Biochemist: The target is an HTH LytTR-type domain-containing protein from Paenibacillaceae.

Target sequence: MKIPVVKRYSKKEFDIIYLDTSDILFSRSFRGEIYYQTKDELYARVSTFEEHERFLELEGFKKVDRCYLVQMEKVELFDTERHRLYFEKQPVGKDAPSAPVSTAHRAEITSVQMTSDAYSEGARHRLNTSSNMSKI

Starting minibinder: SRRRRRAVRRALRDILRAAARGNLALLIRIRNGGDSLSLTIEARSARAAERVRAVLEGHPDVRFSTESEPSRVIHVDAAPDAD

In silico complex, binder last:
């Protein structure tokens, strides 16, 4: 089974790697973080918001707020007056799931995908075009 | 198709930019039908609807239509020749 893990190069530089769990010799905890030891390297569990953003970006998620990553394929309604995204065709009541869109992201919510299409066709492998990402 | 979906997404991006710059009050319904993507945009004012139509005219790879009553509801999908 393949799981997403973090390969850190420095305090600020990391990659998301899909690790085959069959390559894990052991897992350990250190200072509240989970690590996976393989024959060659030590990987970390995906934990920070920035790590989640990078991992989920491959699945079509976009950061729409300081604290929200949203699967854009599942957005069904955008209210530009209230600055909220909804995931139902006709959200009813206060309990309908929704996410805010911050001022910084209001005009740019869909723009990241458009710049990569012309130059990065190979680099966008695993982009969210699957039915799991766009439907329920 | 992926090209048709991208055409609609580019138009949506520019509509959202225009809405942010002009403080346009829009309710944008997104219909994802598997291999198609379409929008229904409800503008709170005729001026907001005119601004949305102006953006859409800059996108030859989408088509749009306005309901006759009220003229503030705009439907958007990929143009037939976007392929």
């Amino acid at each position: 089974m393949k799981i997403p893990v973090v390969k850190r190069y420095s305090k600020k530089e990391f990659d998301i790697i899909y690790l085959d769990t069959s390559d894990i010799l052991f897992s350990r905890s250190f200072r509240g973080e989970i690590y996976y030891q393989t024959k060659d390297e030590l990987y970390a569990r995906v934990s920070t918001f920035e790590e989640h953003e990078r991992f989920l970006e491959l699945e079509g998620f976009k950061k729409v707020d300081r604290c929200y990553l949203v699967q854009m394929e599942k957005v069904e309604l955008f209210d530009t007056e209230r600055h909220r995204l909804y995931f139902e065709k006709q959200p009813v009541g206060k309990d309908a799931p929704s996410a805010p869109v911050s001022t910084a992201h209001r005009a740019e919510i869909t723009s990241v995908q458009m710049t990569s299409d012309a130059y990065s066709e190979g680099a966008r492998h695993r982009l969210n075009t699957s039915s799991n990402m766009s439907k329920i | 198709s992926r090209r048709r979906r991208r055409a609609v997404r580019r138009a949506l991006r520019d509509i959202l930019r225009a809405a942010a710059r002009g403080n346009l009050a829009l309710l944008i319904r997104i219909r994802n039908g598997g291999d198609s993507l379409s929008l229904t945009i409800e503008a709170r004012s005729a001026r907001a609807a005119e601004r949305v139509r102006a953006v859409l005219e800059g996108h030859p790879d989408v088509r749009f239509s306005t309901e006759s009553e009220p003229s503030r509801v705009i439907h958007v999908d990929a143009a037939p020749d976007a392929d």

Structural biologist: Every structure and binding outcome here is computed rather than measured.

Biochemist: Does the binder's A20->Y variant lose affinity for the target?

Structural biologist: No, it gains predicted affinity and becomes the best design so far. Alanine, in the binder's first helix, has no stable contact, whereas tyrosine rests against target R106, probably thanks to its longer reach. The binder also shifts, bringing its I28 and I30 against target F78.

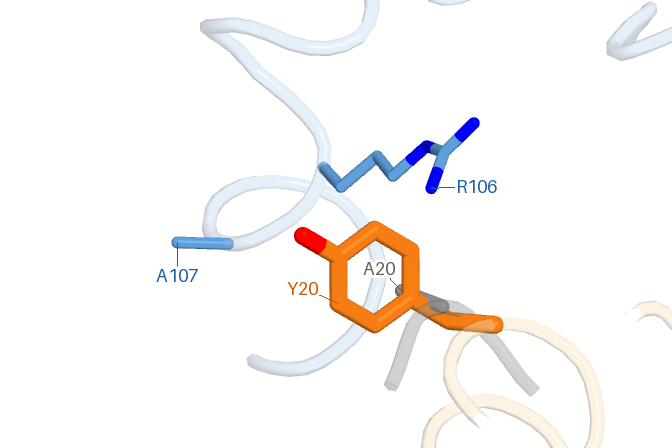
A20->Y beside target R106 and A107, with the old side chain gray, the new one orange and target residues blue. Dashes in these pictures mark polar contacts in a single prediction; the text follows the consensus of the predictions, so the two can differ.

Biochemist: How do Y20->R, L24->V and S71->D alter the interaction?

Structural biologist: The predicted interaction is diminished. Arginine gives up the packing against target R106, perhaps through charge repulsion, and loop residue 24 loses its backbone hydrogen bond to target T80. Binder position 71 makes no lasting contact either way.

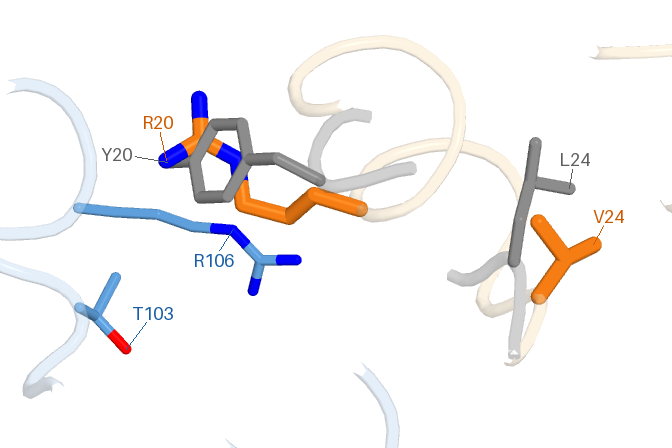
Y20->R and L24->V with target T103 and R106.

Biochemist: Would adopting L26->F, L27->R, R29->F and R44->N improve our hit?

Structural biologist: No, a predicted setback. Both phenylalanines find packing from the binder's first strand, but R27 puts positive charge near target R82, and N44 replaces a salt bridge to target E81 with a hydrogen bond. Poorer charge matching may contribute.

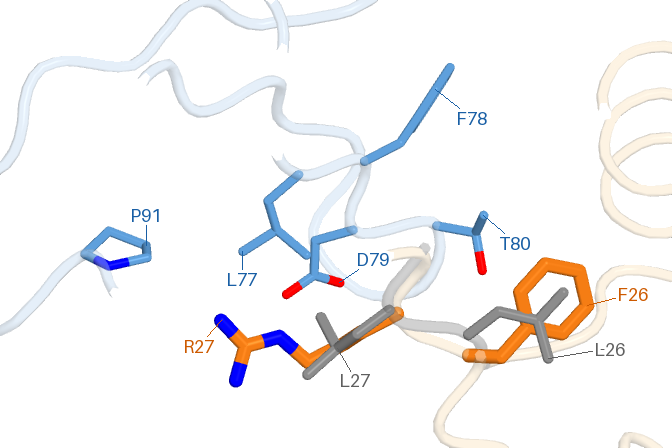
L26->F and L27->R with target L77, D79 and T80.

Biochemist: Is R17->A an upgrade?

Structural biologist: No, more of a predicted sidegrade, so it is not adopted here. The helix arginine leans on target T110 while alanine only grazes it, suggesting that this contact matters little.

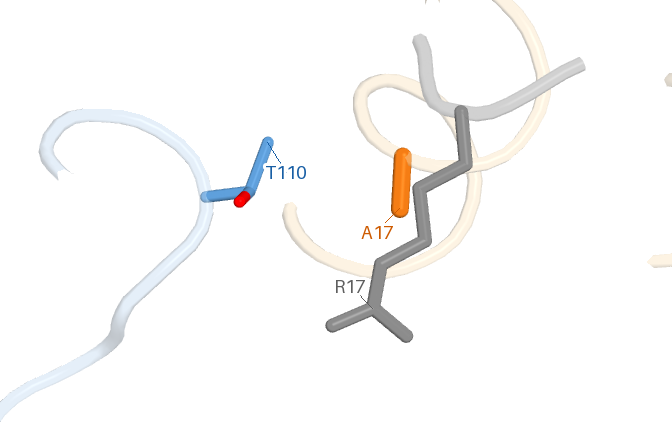
R17->A beside target T110.

Biochemist: I'm worried L16->R, L27->F and I30->P might wreck binding. Should I be?

Structural biologist: Yes, binding is predicted to worsen greatly, with no reliable placement of the binder. Beforehand, its L16 and I30 cover target F78, and its L27 meets target L77 and D79. Arginine may bury a charge, and proline lacks the amide hydrogen that may be needed to pair with target E76.

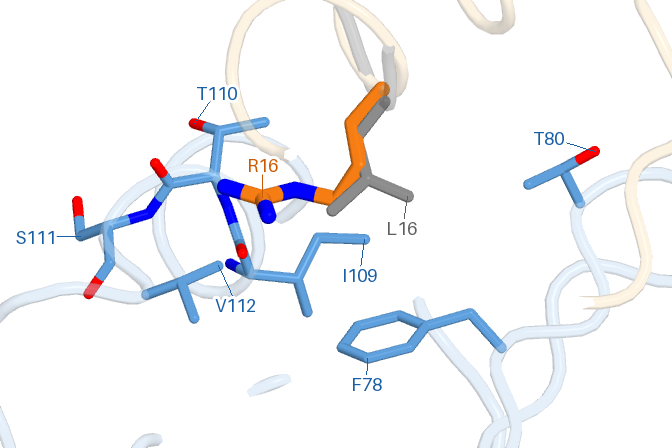
L16->R, overlaid on the earlier pose, near target F78 and I109.

Biochemist: Does the variant with R17->N, L24->Y, L26->H and L27->V lose affinity?

Structural biologist: Yes, predicted affinity falls sharply. The three leucines lie along target L77, D79 and T80, so replacing them may unsettle the strand pairing, but the new complex is too uncertain to tell.

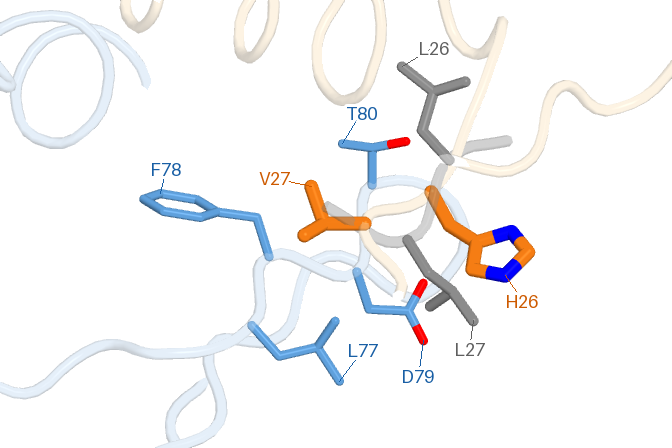
L26->H and L27->V, overlaid on the earlier pose, along target L77 to T80.

Biochemist: How do Y20->Q, L27->H and R31->L alter the interaction?

Structural biologist: It is predicted to weaken. Glutamine still meets target R106, and leucine now settles against target K89. Histidine hydrogen-bonds to target D79 but leaves target L77, while binder I28 comes off target F78. Lost hydrophobic packing may outweigh the gains.

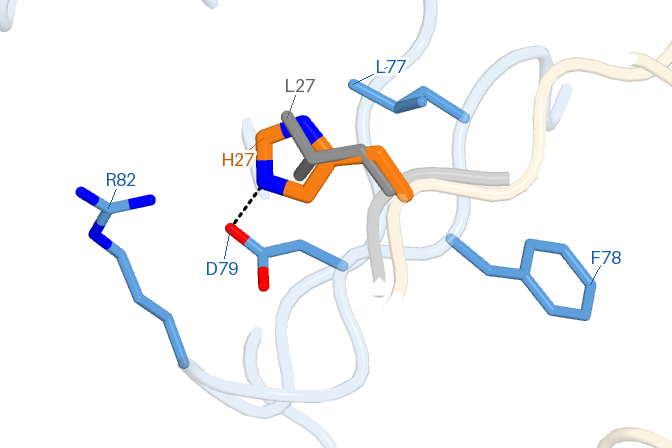
L27->H near target L77, D79 and R82.

Biochemist: Is combining R17->P, Y20->F, L26->F and R44->S an upgrade?

Structural biologist: No, a large predicted downgrade. Binder F20 gains neighbours in target F78, T80 and H83, but serine forfeits the salt bridge to target E81, and proline may distort the helix. Extra contacts at one position do not guarantee a better design.

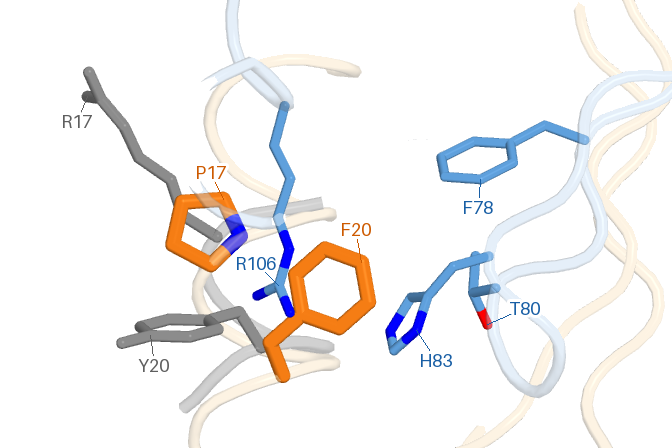
Y20->F and R17->P with target F78, T80, H83 and R106, the old binder overlaid on the new pose.

Biochemist: Would adopting R6->Y, I30->W and N32->R improve our hit?

Structural biologist: Yes, a predicted improvement, and all three carry forward. Tryptophan spreads across target V75, F78 and I109, though its backbone bond to target E76 is absent in this model. Position 32, previously unengaged, now hydrogen-bonds to the backbone of target M72 and V75. Position 6 has no stable contact before or after, so the two strand edits seem the likelier contributors.

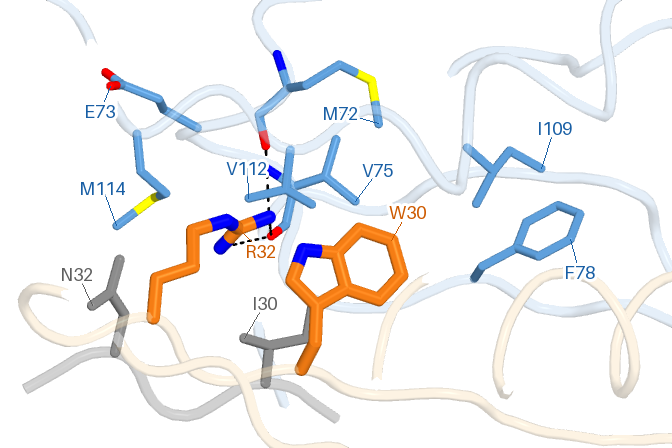
I30->W and N32->R with target M72, V75, F78 and I109.

Biochemist: I'm worried E69->G might wreck binding. Should I be?

Structural biologist: No, it seems to leave predicted binding alone. Neither residue in this binder loop engages the target, and E69 stays.

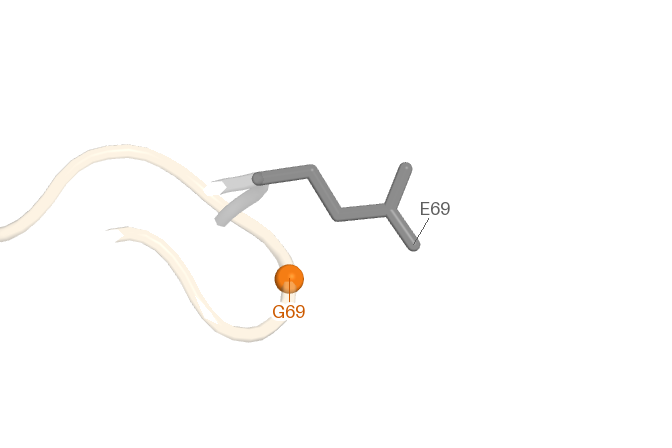
E69->G, with no target residue close enough to draw.

Biochemist: Does the variant with L12->I, A19->L, L27->Y and R32->D lose affinity?

Structural biologist: Yes, a great deal in the prediction, and no dependable arrangement emerges. All four original residues touch the target. Aspartate cannot donate arginine's hydrogen bonds to target M72 and V75, which is one plausible cause.

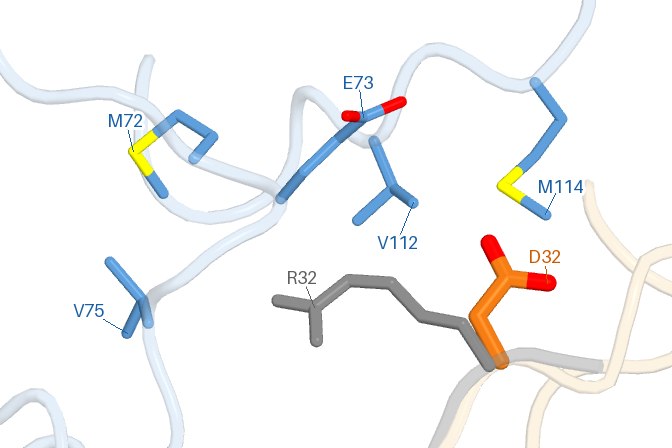
R32->D, overlaid on the earlier pose, near target M72, E73 and V75.

Biochemist: How does D83->Q alter the interaction?

Structural biologist: It leaves the modelled interaction essentially unaltered and is not kept. The binder's terminal residue stays free of the target in both forms.

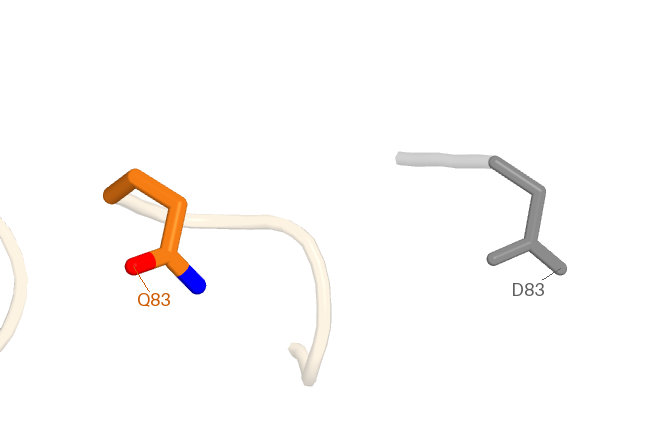
D83->Q, the old binder overlaid on the new pose, with no target residue close enough to draw.

Biochemist: Would adopting Y20->R, A25->P, R29->L and R32->D improve our hit?

Structural biologist: No, a major predicted setback. Binder R20 only brushes target R106, leucine loses the hydrogen bond to target K89's backbone, and aspartate drops position 32's contacts, possibly repelled by target E73. Proline retains alanine's contact with target E81.

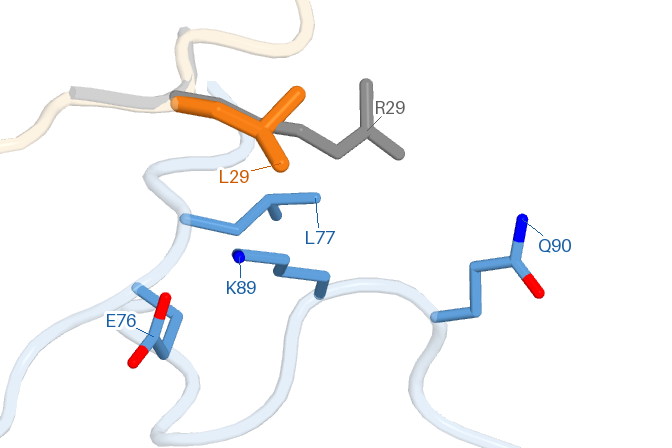
R29->L near target L77 and K89.

Biochemist: Is combining R9->V, Y20->H, I28->T and G34->Y an upgrade?

Structural biologist: No, a steep predicted downgrade, without a trustworthy pose. Binder R9 and G34 only skim the target beforehand, whereas Y20 meets target R106 and I28 pairs with target F78. Making those two smaller and more polar may be the costlier change.

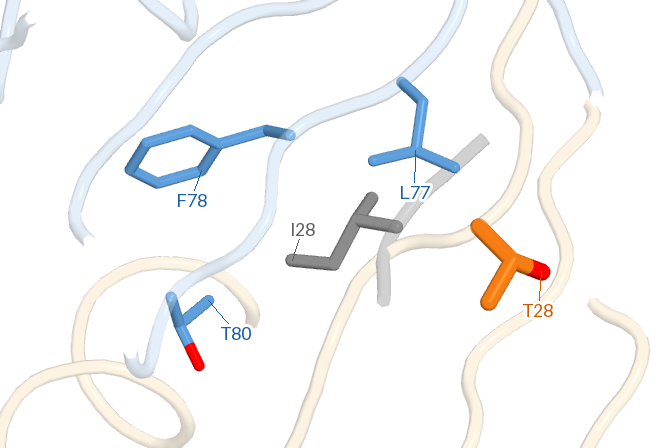
I28->T, overlaid on the earlier pose, near target L77, F78 and T80.

Biochemist: I'm worried R9->S, L26->P and R44->N might wreck binding. Should I be?

Structural biologist: Yes, binding is predicted to be far worse. Serine gains a hydrogen bond to target T110's backbone, and proline keeps leucine's contacts with target T80. However, binder A19 and L24 let go of that threonine, and the salt bridge to target E81 disappears, which together may loosen this end of the interface.

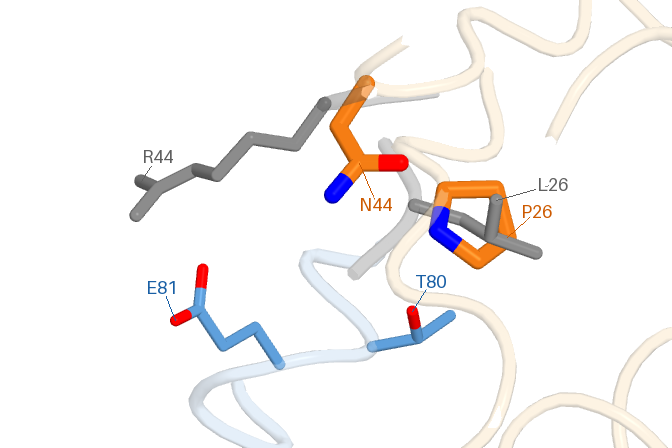
L26->P and R44->N with target T80 and E81.

Biochemist: Does the variant with R9->E, R17->A, A25->P and A82->V lose affinity?

Structural biologist: No, it gains predicted affinity and becomes the best design so far. Where arginine makes only glancing contact, binder E9 sits against target S111 and hydrogen-bonds to target V112's backbone. Proline still touches target E81 and may stiffen the binder's loop, while positions 17 and 82 remain unengaged. No edit can take sole credit.

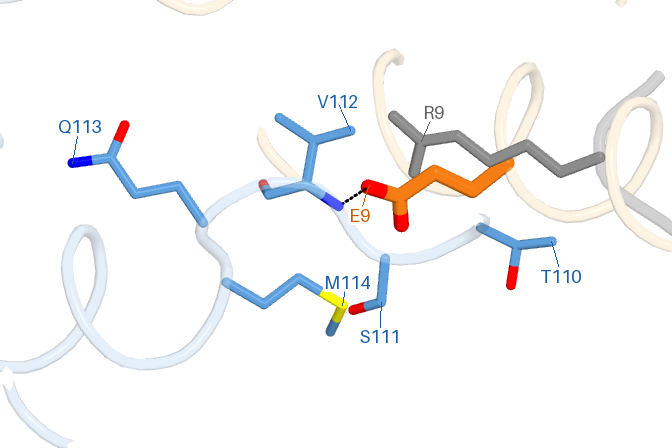
R9->E beside target T110 to M114.

Biochemist: How does I28->Y alter the interaction?

Structural biologist: The predicted interaction is greatly diminished, and the binder's placement becomes uncertain. Isoleucine both pairs with target F78's backbone and nestles against that residue. Tyrosine is probably too bulky for the space.

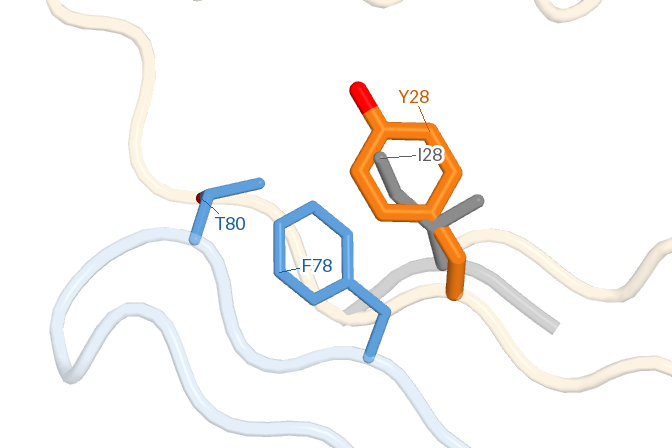
I28->Y near target F78 and T80.

Biochemist: Would swapping the best design so far for the L12->M variant improve our hit?

Structural biologist: No, a predicted setback. Both helix residues lie against target T110, and binder A19 even regains contact with target T80, so the contacts do not explain the loss.

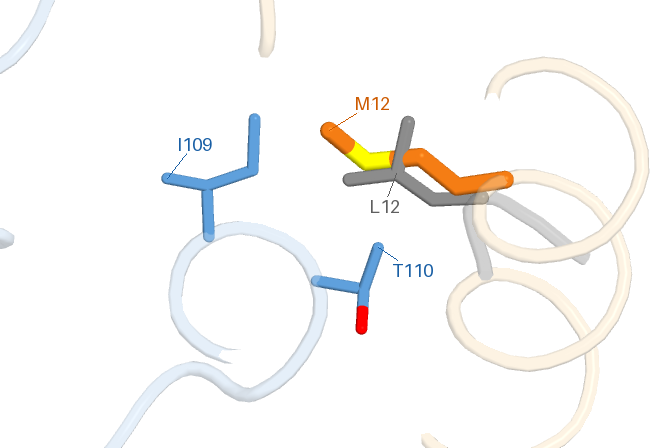
L12->M beside target I109 and T110.

Biochemist: Is combining L26->S, R32->L and R44->Y an upgrade?

Structural biologist: No, a large predicted downgrade. Serine keeps the hydrogen bonds to target T80 but not the packing. Leucine loses the bonds to target M72 and V75, and tyrosine trades the salt bridge with target E81 for hydrogen bonds to target D79 and R82. The new contacts apparently fail to compensate.

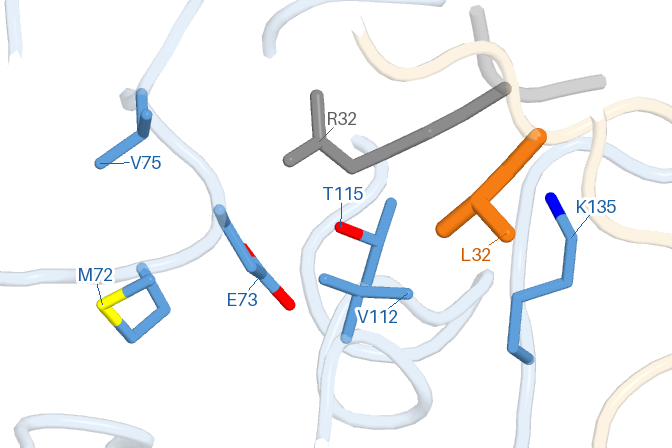
R32->L with target M72, V75, V112 and K135.

Biochemist: Which design is best overall?

Structural biologist: The one carrying R6->Y, R9->E, R17->A, A20->Y, A25->P, I30->W, N32->R and A82->V. It is predicted to be far better than the start, with a confidently modelled interface.

Its sequence: SRRRRYAVERALRDILAAAYRGNLPLLIRWRRGGDSLSLTIEARSARAAERVRAVLEGHPDVRFSTESEPSRVIHVDAAPDVD

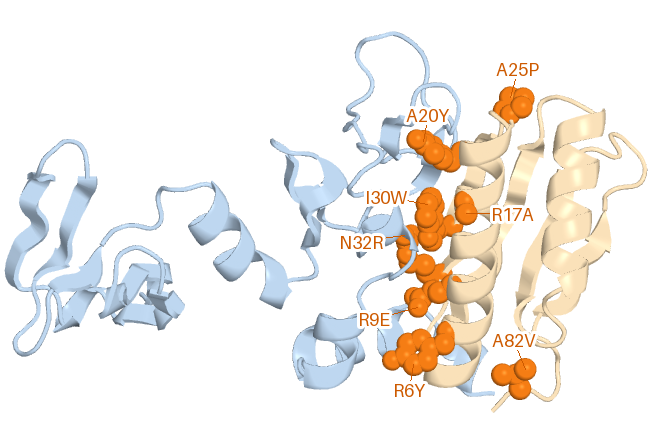
The final complex, target pale blue and binder pale orange, with side chains that differ from the start as orange spheres.

Biochemist: What does this target want from a binder?

Structural biologist: The predictions favor a strand whose positions 26, 28 and 30 pair with the backbone of target T80, F78 and E76, as all three do in the final model. Hydrophobic side chains accompany that pairing: binder L16, I28 and W30 gather around target F78, and binder L27 covers target L77.

Around this core, they favor long polar side chains that reach the target's backbone: binder R32 to target M72 and V75, R29 to target K89, and E9 to target V112. Binder R44 adds a salt bridge to target E81. On the helix, single edits support tyrosine over alanine at 20 and leucine over methionine at 12.

They disfavor tyrosine at binder position 28. Less certainly, because the evidence comes from combined edits, they also argue against replacing R32 or R44, putting arginine at 16, 20 or 27, and placing proline in the helix or pairing strand, although the preceding loop accepts it at 25.